User: What surface does this antibody Fv cover on large ribosomal subunit protein uL24?

Target: MVRIVSKQPRKQRKARYNAPNHTRGRFLSAALSPELRGKYNSRRTRVVKGDTVKVLRGDFAGDEGVVDAVDMKACRLVVHGVMVTKADGTEVPRPVDPSNVQITKLNLKDKLREERLGGGA

Starting design: VH: EVQLQQSGAELVKPGASVKLSCKASGYTSAIKKIYWVKQRPGQGPEWIGEIDLENGKTKFNEKFKSKATLTVDKSSSTAYIQLSSLTSEDSAVYYCSSPDDERDTPGVLDYWGQGTTLTVSS VL: DVVMTQTPKFLLVSAGDRVTITCKASQSLKDYLAWYQQKPGQSPKLLIYYASDRHTGVPDRFTGSGYGTDFTFTISAVQAEDLAVYFCQQSYTSRLTFGGGTKLEIK

Expert: It covers a face of beta strands and adjoining loops. Every structure and binding outcome here is computed by prediction rather than measured. H: and L: mark the binder's heavy and light chains, each numbered sequentially; unprefixed residues are the target's.

User: What comes of H:asparagine 55 to aspartate, H:arginine 103 to serine, H:proline 106 to alanine and L:tyrosine 32 to histidine?

Expert: This candidate is predicted to destabilize the complex greatly. Originally, H:Pro106 rests against Val66 and His80, and L:Tyr32 against Asp68 and His80. Smaller side chains may cover that patch poorly, but no reliable pose emerges to check.

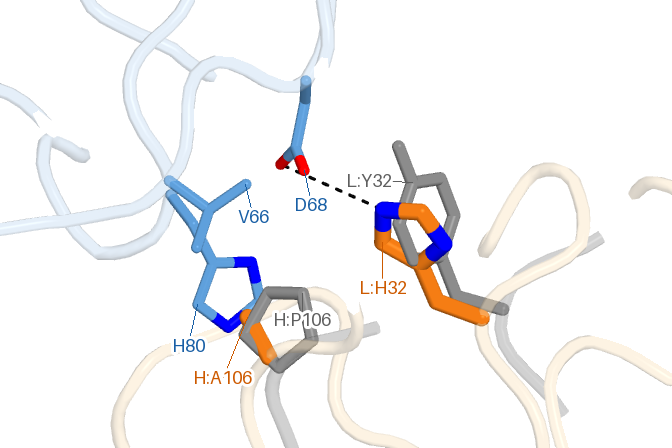
H:proline 106 to alanine and L:tyrosine 32 to histidine near Val66, Asp68 and His80, with old side chains gray, new ones orange and target residues blue. These views use one predicted model apiece and draw its polar contacts as dashes; a bond that most other predictions lack is treated as absent in the text.

User: And H:lysine 33 to asparagine, H:aspartate 101 to glutamate, H:aspartate 104 to phenylalanine and L:serine 91 to aspartate?

Expert: Predicted stability is about unchanged, so the starting design stays. H:Glu101 preserves the salt bridge to Lys105, and L:Asp91 the backbone hydrogen bond to His80. H:Phe104 reaches beyond Gly50 to Asn107 and Lys109, without evident net benefit.

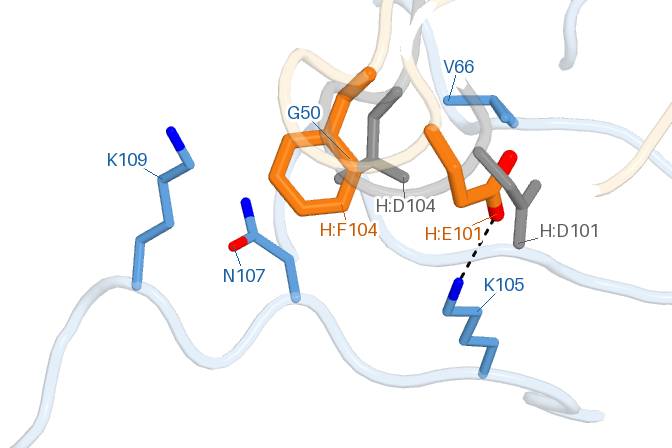
H:aspartate 104 to phenylalanine and H:aspartate 101 to glutamate near Gly50 and Lys105.

User: What about H:aspartate 101 to threonine, H:aspartate 104 to lysine, L:tyrosine 32 to methionine and L:threonine 93 to serine?

Expert: Strong destabilization is predicted. The binder's placement is uncertain, though threonine cannot keep H:Asp101's salt bridge to Lys105, which may contribute.

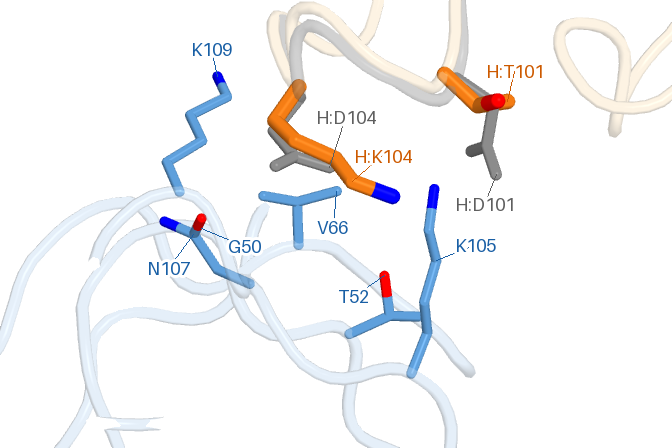
H:aspartate 104 to lysine and H:aspartate 101 to threonine, overlaid on the earlier pose near Gly50 and Lys105.

User: And H:aspartate 52 to asparagine, H:aspartate 101 to glutamate, H:proline 106 to phenylalanine and L:serine 94 to arginine?

Expert: Together they are predicted to stabilize the complex, making this the best design so far. The binder shifts. Where serine only grazes Gly81, L:Arg94 hydrogen-bonds to its backbone and forms a salt bridge with Asp63. H:Asn52 removes a negative charge beside Glu64, and H:Phe106 lies against His80. Better charge matching plausibly helps, though no replacement is isolated.

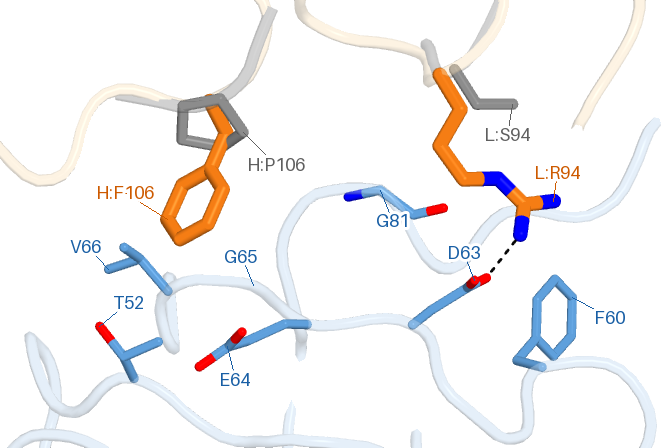
H:proline 106 to phenylalanine and L:serine 94 to arginine near Asp63, Val66 and Gly81, with the old binder overlaid on the new pose.

User: What of H:lysine 59 to arginine and H:glycine 107 to leucine?

Expert: The pair is predicted to stabilize the complex and is carried forward. H:Arg59 retains the salt bridge to Asp63, which H:Lys33 now joins, although acidic H:Glu50 also comes close. H:Leu107 meets His80 where glycine has no lasting contact, perhaps filling a gap.

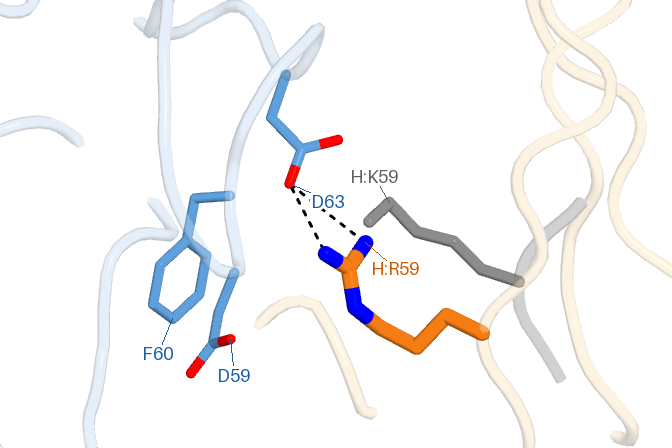
H:lysine 59 to arginine near Asp59, Phe60 and Asp63.

User: And H:phenylalanine 106 to proline with L:tyrosine 32 to phenylalanine?

Expert: These are predicted to destabilize the complex sharply. In the best design so far, H:Phe106 spans Thr52, Glu64, Gly65 and Val66; proline reaches just Val66 and His80. Without its hydroxyl, L:Phe32 loses the hydrogen bond to Asp68. Either loss could matter.

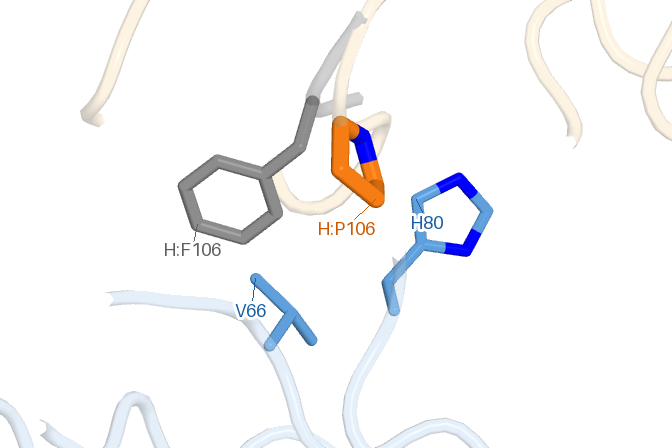
H:phenylalanine 106 to proline near Val66 and His80, with the old binder overlaid on the new pose.

User: How about H:phenylalanine 106 to leucine, L:tyrosine 32 to arginine, L:tyrosine 92 to tryptophan and L:arginine 94 to glycine?

Expert: The predicted complex is greatly destabilized, with no dependable pose. Possible causes include losing the rings over Gly65 and Asp68, and L:Arg94's pairing with Asp63.

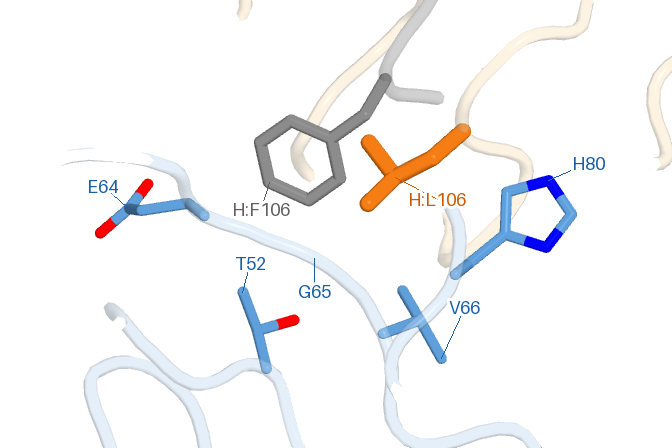
H:phenylalanine 106 to leucine near Thr52, Gly65 and Val66.

User: And H:lysine 57 to methionine, H:arginine 59 to valine, H:leucine 107 to valine and L:tyrosine 32 to histidine?

Expert: This candidate is predicted to destabilize the complex severely. Its contacts are uncertain, but methionine cannot reproduce H:Lys57's hydrogen bonds to the Asp59 and Ala61 backbone, nor valine H:Arg59's salt bridge to Asp63.

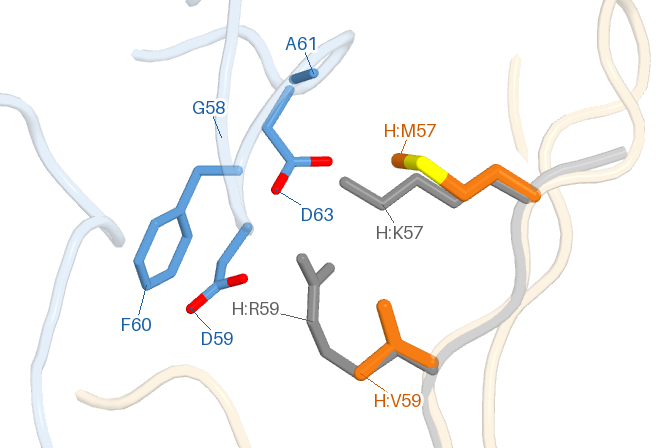
H:lysine 57 to methionine and H:arginine 59 to valine, overlaid on the earlier pose near Asp59, Ala61 and Asp63.

User: What follows from H:lysine 33 to serine and L:arginine 94 to phenylalanine?

Expert: They are predicted to destabilize the complex. Both old side chains pair with Asp63; now H:Ser33 makes no consistent contact and L:Phe94 leans on Phe60. Aromatic packing apparently does not repay the lost charge pairing.

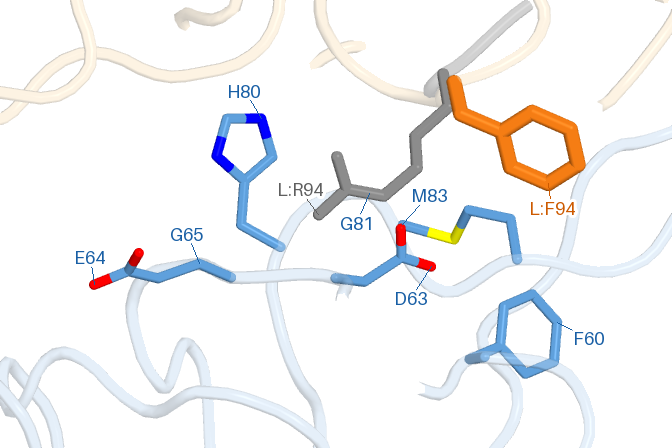
L:arginine 94 to phenylalanine near Phe60, Asp63 and Gly81.

User: And H:glutamate 102 to aspartate, L:tyrosine 50 to histidine, L:tyrosine 92 to leucine and L:threonine 93 to alanine?

Expert: These are predicted to stabilize the complex, and all are kept. L:Leu92 maintains hydrophobic contact with Met83, while L:Ala93 leaves Met83 but stays against Glu91, joined by L:Val2. H:Asp102 loses a backbone hydrogen bond to Lys105, and L:His50, like the tyrosine, has no steady partner. These contacts do not readily explain the gain.

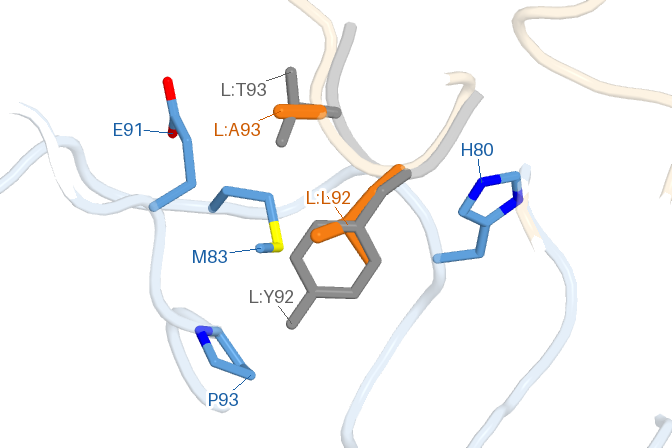
L:tyrosine 92 to leucine and L:threonine 93 to alanine near Met83 and Glu91.

User: What about H:aspartate 104 to arginine and H:leucine 107 to isoleucine?

Expert: Predicted stability hardly moves, and neither is adopted. H:Arg104 trades a salt bridge with Lys105 for one with Glu64, while sitting near Lys105's like charge. H:Ile107 touches His80 as leucine does.

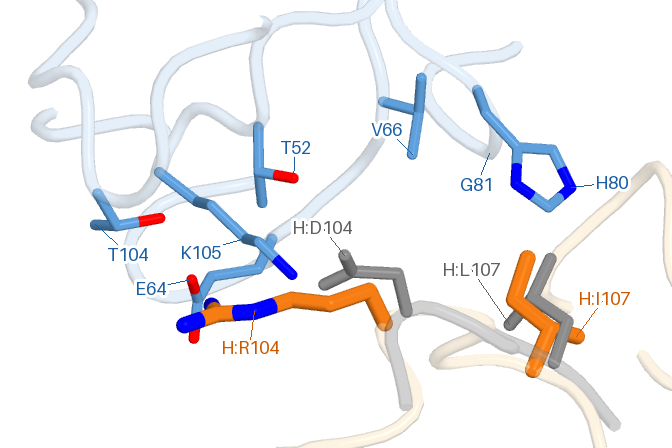
H:aspartate 104 to arginine and H:leucine 107 to isoleucine near Glu64, His80 and Lys105.

User: And H:phenylalanine 106 to aspartate with L:glutamine 27 to methionine?

Expert: A large destabilization is predicted. H:Asp106 abandons the ring's patch and only brushes His80; a short acid probably suits the surface beside Glu64 poorly. L:Met27 contacts Thr90 and Glu91 but loses glutamine's hydrogen bond to the Glu91 backbone.

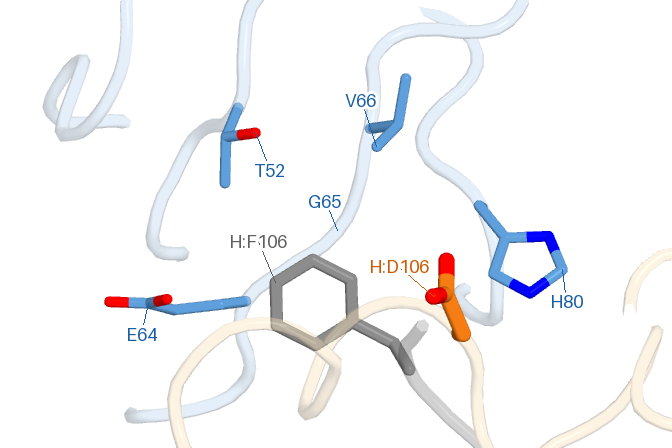
H:phenylalanine 106 to aspartate near Thr52, Glu64, Val66 and His80.

User: How do H:arginine 59 to tryptophan and L:arginine 95 to tyrosine fare?

Expert: They leave predicted stability about level and are not kept. H:Trp59 exchanges bonds to Asp59 and Asp63 for contact with Phe60, which may compensate. L:Tyr95, like the arginine, only skims Glu91.

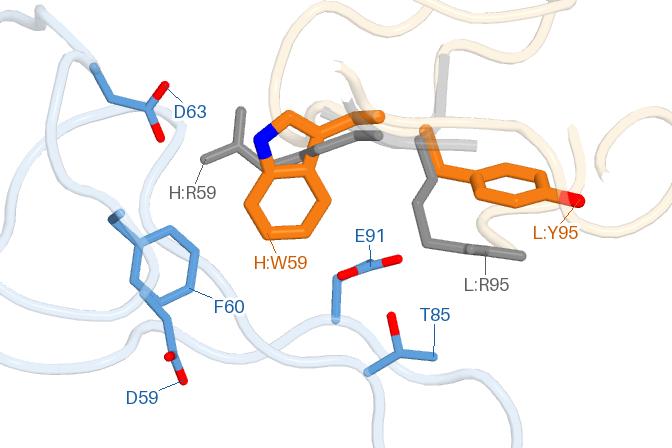
H:arginine 59 to tryptophan and L:arginine 95 to tyrosine near Phe60, Asp63 and Glu91.

User: And H:lysine 57 to valine with L:arginine 94 to threonine?

Expert: This pair is predicted to destabilize the complex. H:Val57 loses hydrogen bonds to the Gly58 and Asp59 backbone, while L:Thr94 still touches Gly81 but gives up Phe60 and Asp63. Short, neutral side chains seem unable to bridge these gaps.

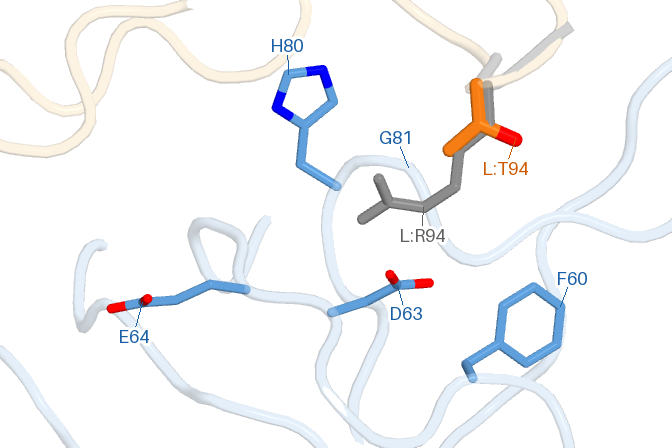
L:arginine 94 to threonine near Phe60, Asp63 and Gly81.

User: What of L:tyrosine 32 to arginine, L:serine 91 to asparagine, L:leucine 92 to lysine and L:arginine 95 to methionine?

Expert: They are predicted to destabilize the complex greatly. L:Arg32 forms a salt bridge with Asp68, but L:Lys30 loses its own, and H:Leu107 leaves His80. L:Lys92 brings charge beside hydrophobic Met83. Many contacts survive, so the size of the drop is only partly explained.

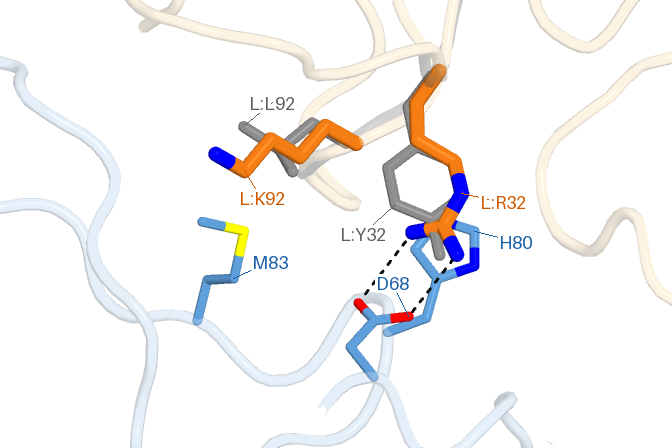
L:tyrosine 32 to arginine and L:leucine 92 to lysine near Asp68, His80 and Met83.

User: And H:arginine 59 to aspartate with L:glutamine 27 to aspartate?

Expert: The prediction is a strongly destabilized complex. H:Asp59 loses arginine's bonds to the target's Asp59 and Asp63, while L:Asp27 keeps the hydrogen bond to the Glu91 backbone. Both add negative charge facing acidic regions, so repulsion may contribute.

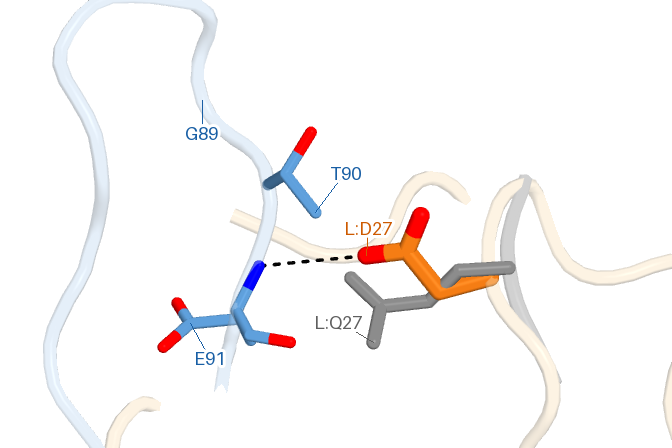
L:glutamine 27 to aspartate near Gly89, Thr90 and Glu91.

User: How about H:lysine 57 to arginine, L:glutamine 27 to isoleucine, L:serine 91 to alanine and L:arginine 94 to glutamate?

Expert: This candidate is predicted to destabilize the complex severely. It cannot be placed reliably, but reversing the charge of L:Arg94, a partner of Asp63, is a plausible cause.

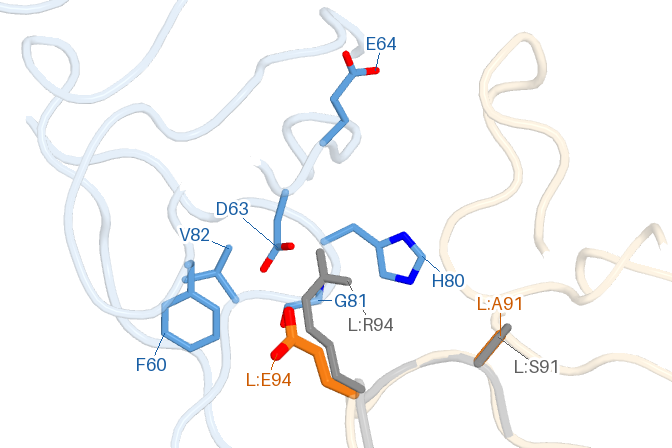
L:arginine 94 to glutamate and L:serine 91 to alanine, overlaid on the earlier pose near Asp63 and His80.

User: Which design is best overall?

Expert: It is the one combining H:Asn52, H:Arg59, H:Glu101, H:Asp102, H:Phe106, H:Leu107, L:His50, L:Leu92, L:Ala93 and L:Arg94. Its interface is confidently modelled, and its complex is predicted to be far more stable than the starting one.

Final design: VH: EVQLQQSGAELVKPGASVKLSCKASGYTSAIKKIYWVKQRPGQGPEWIGEINLENGKTRFNEKFKSKATLTVDKSSSTAYIQLSSLTSEDSAVYYCSSPDEDRDTFLVLDYWGQGTTLTVSS VL: DVVMTQTPKFLLVSAGDRVTITCKASQSLKDYLAWYQQKPGQSPKLLIYHASDRHTGVPDRFTGSGYGTDFTFTISAVQAEDLAVYFCQQSLARRLTFGGGTKLEIK

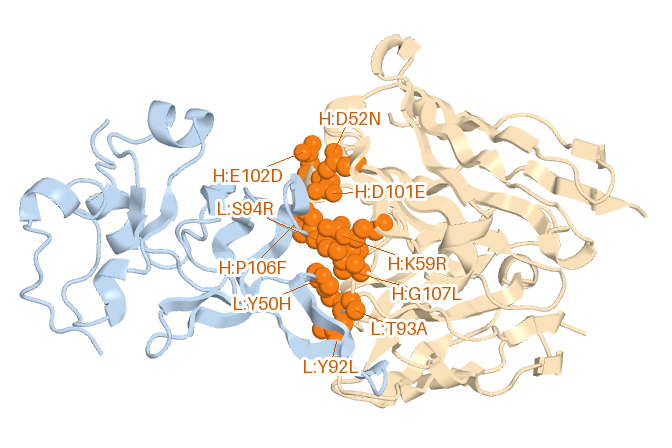
The whole final complex, with the target pale blue, the binder pale orange and side chains differing from the start as orange spheres.

User: What does this target want from a binder?

Expert: The predictions favor long, positive side chains around its acidic strand: L:Arg94, H:Lys33 and H:Arg59 at Asp63, and H:Lys32 at Glu64, with H:Lys57 bonding to the neighboring loop. Tryptophan appears tolerable in place of H:Arg59.

They also favor an aromatic ring at H:106 over Gly65 and Val66, tyrosine at L:32 against Asp68 and His80, leucine or isoleucine at H:107 beside His80, and a hydrophobic residue at L:92 on Met83.

They disfavor acids at H:59, H:106 and L:94, and giving up L:Tyr32, H:Phe106 or L:Arg94. Since every candidate combines replacements, each single-position preference remains an inference.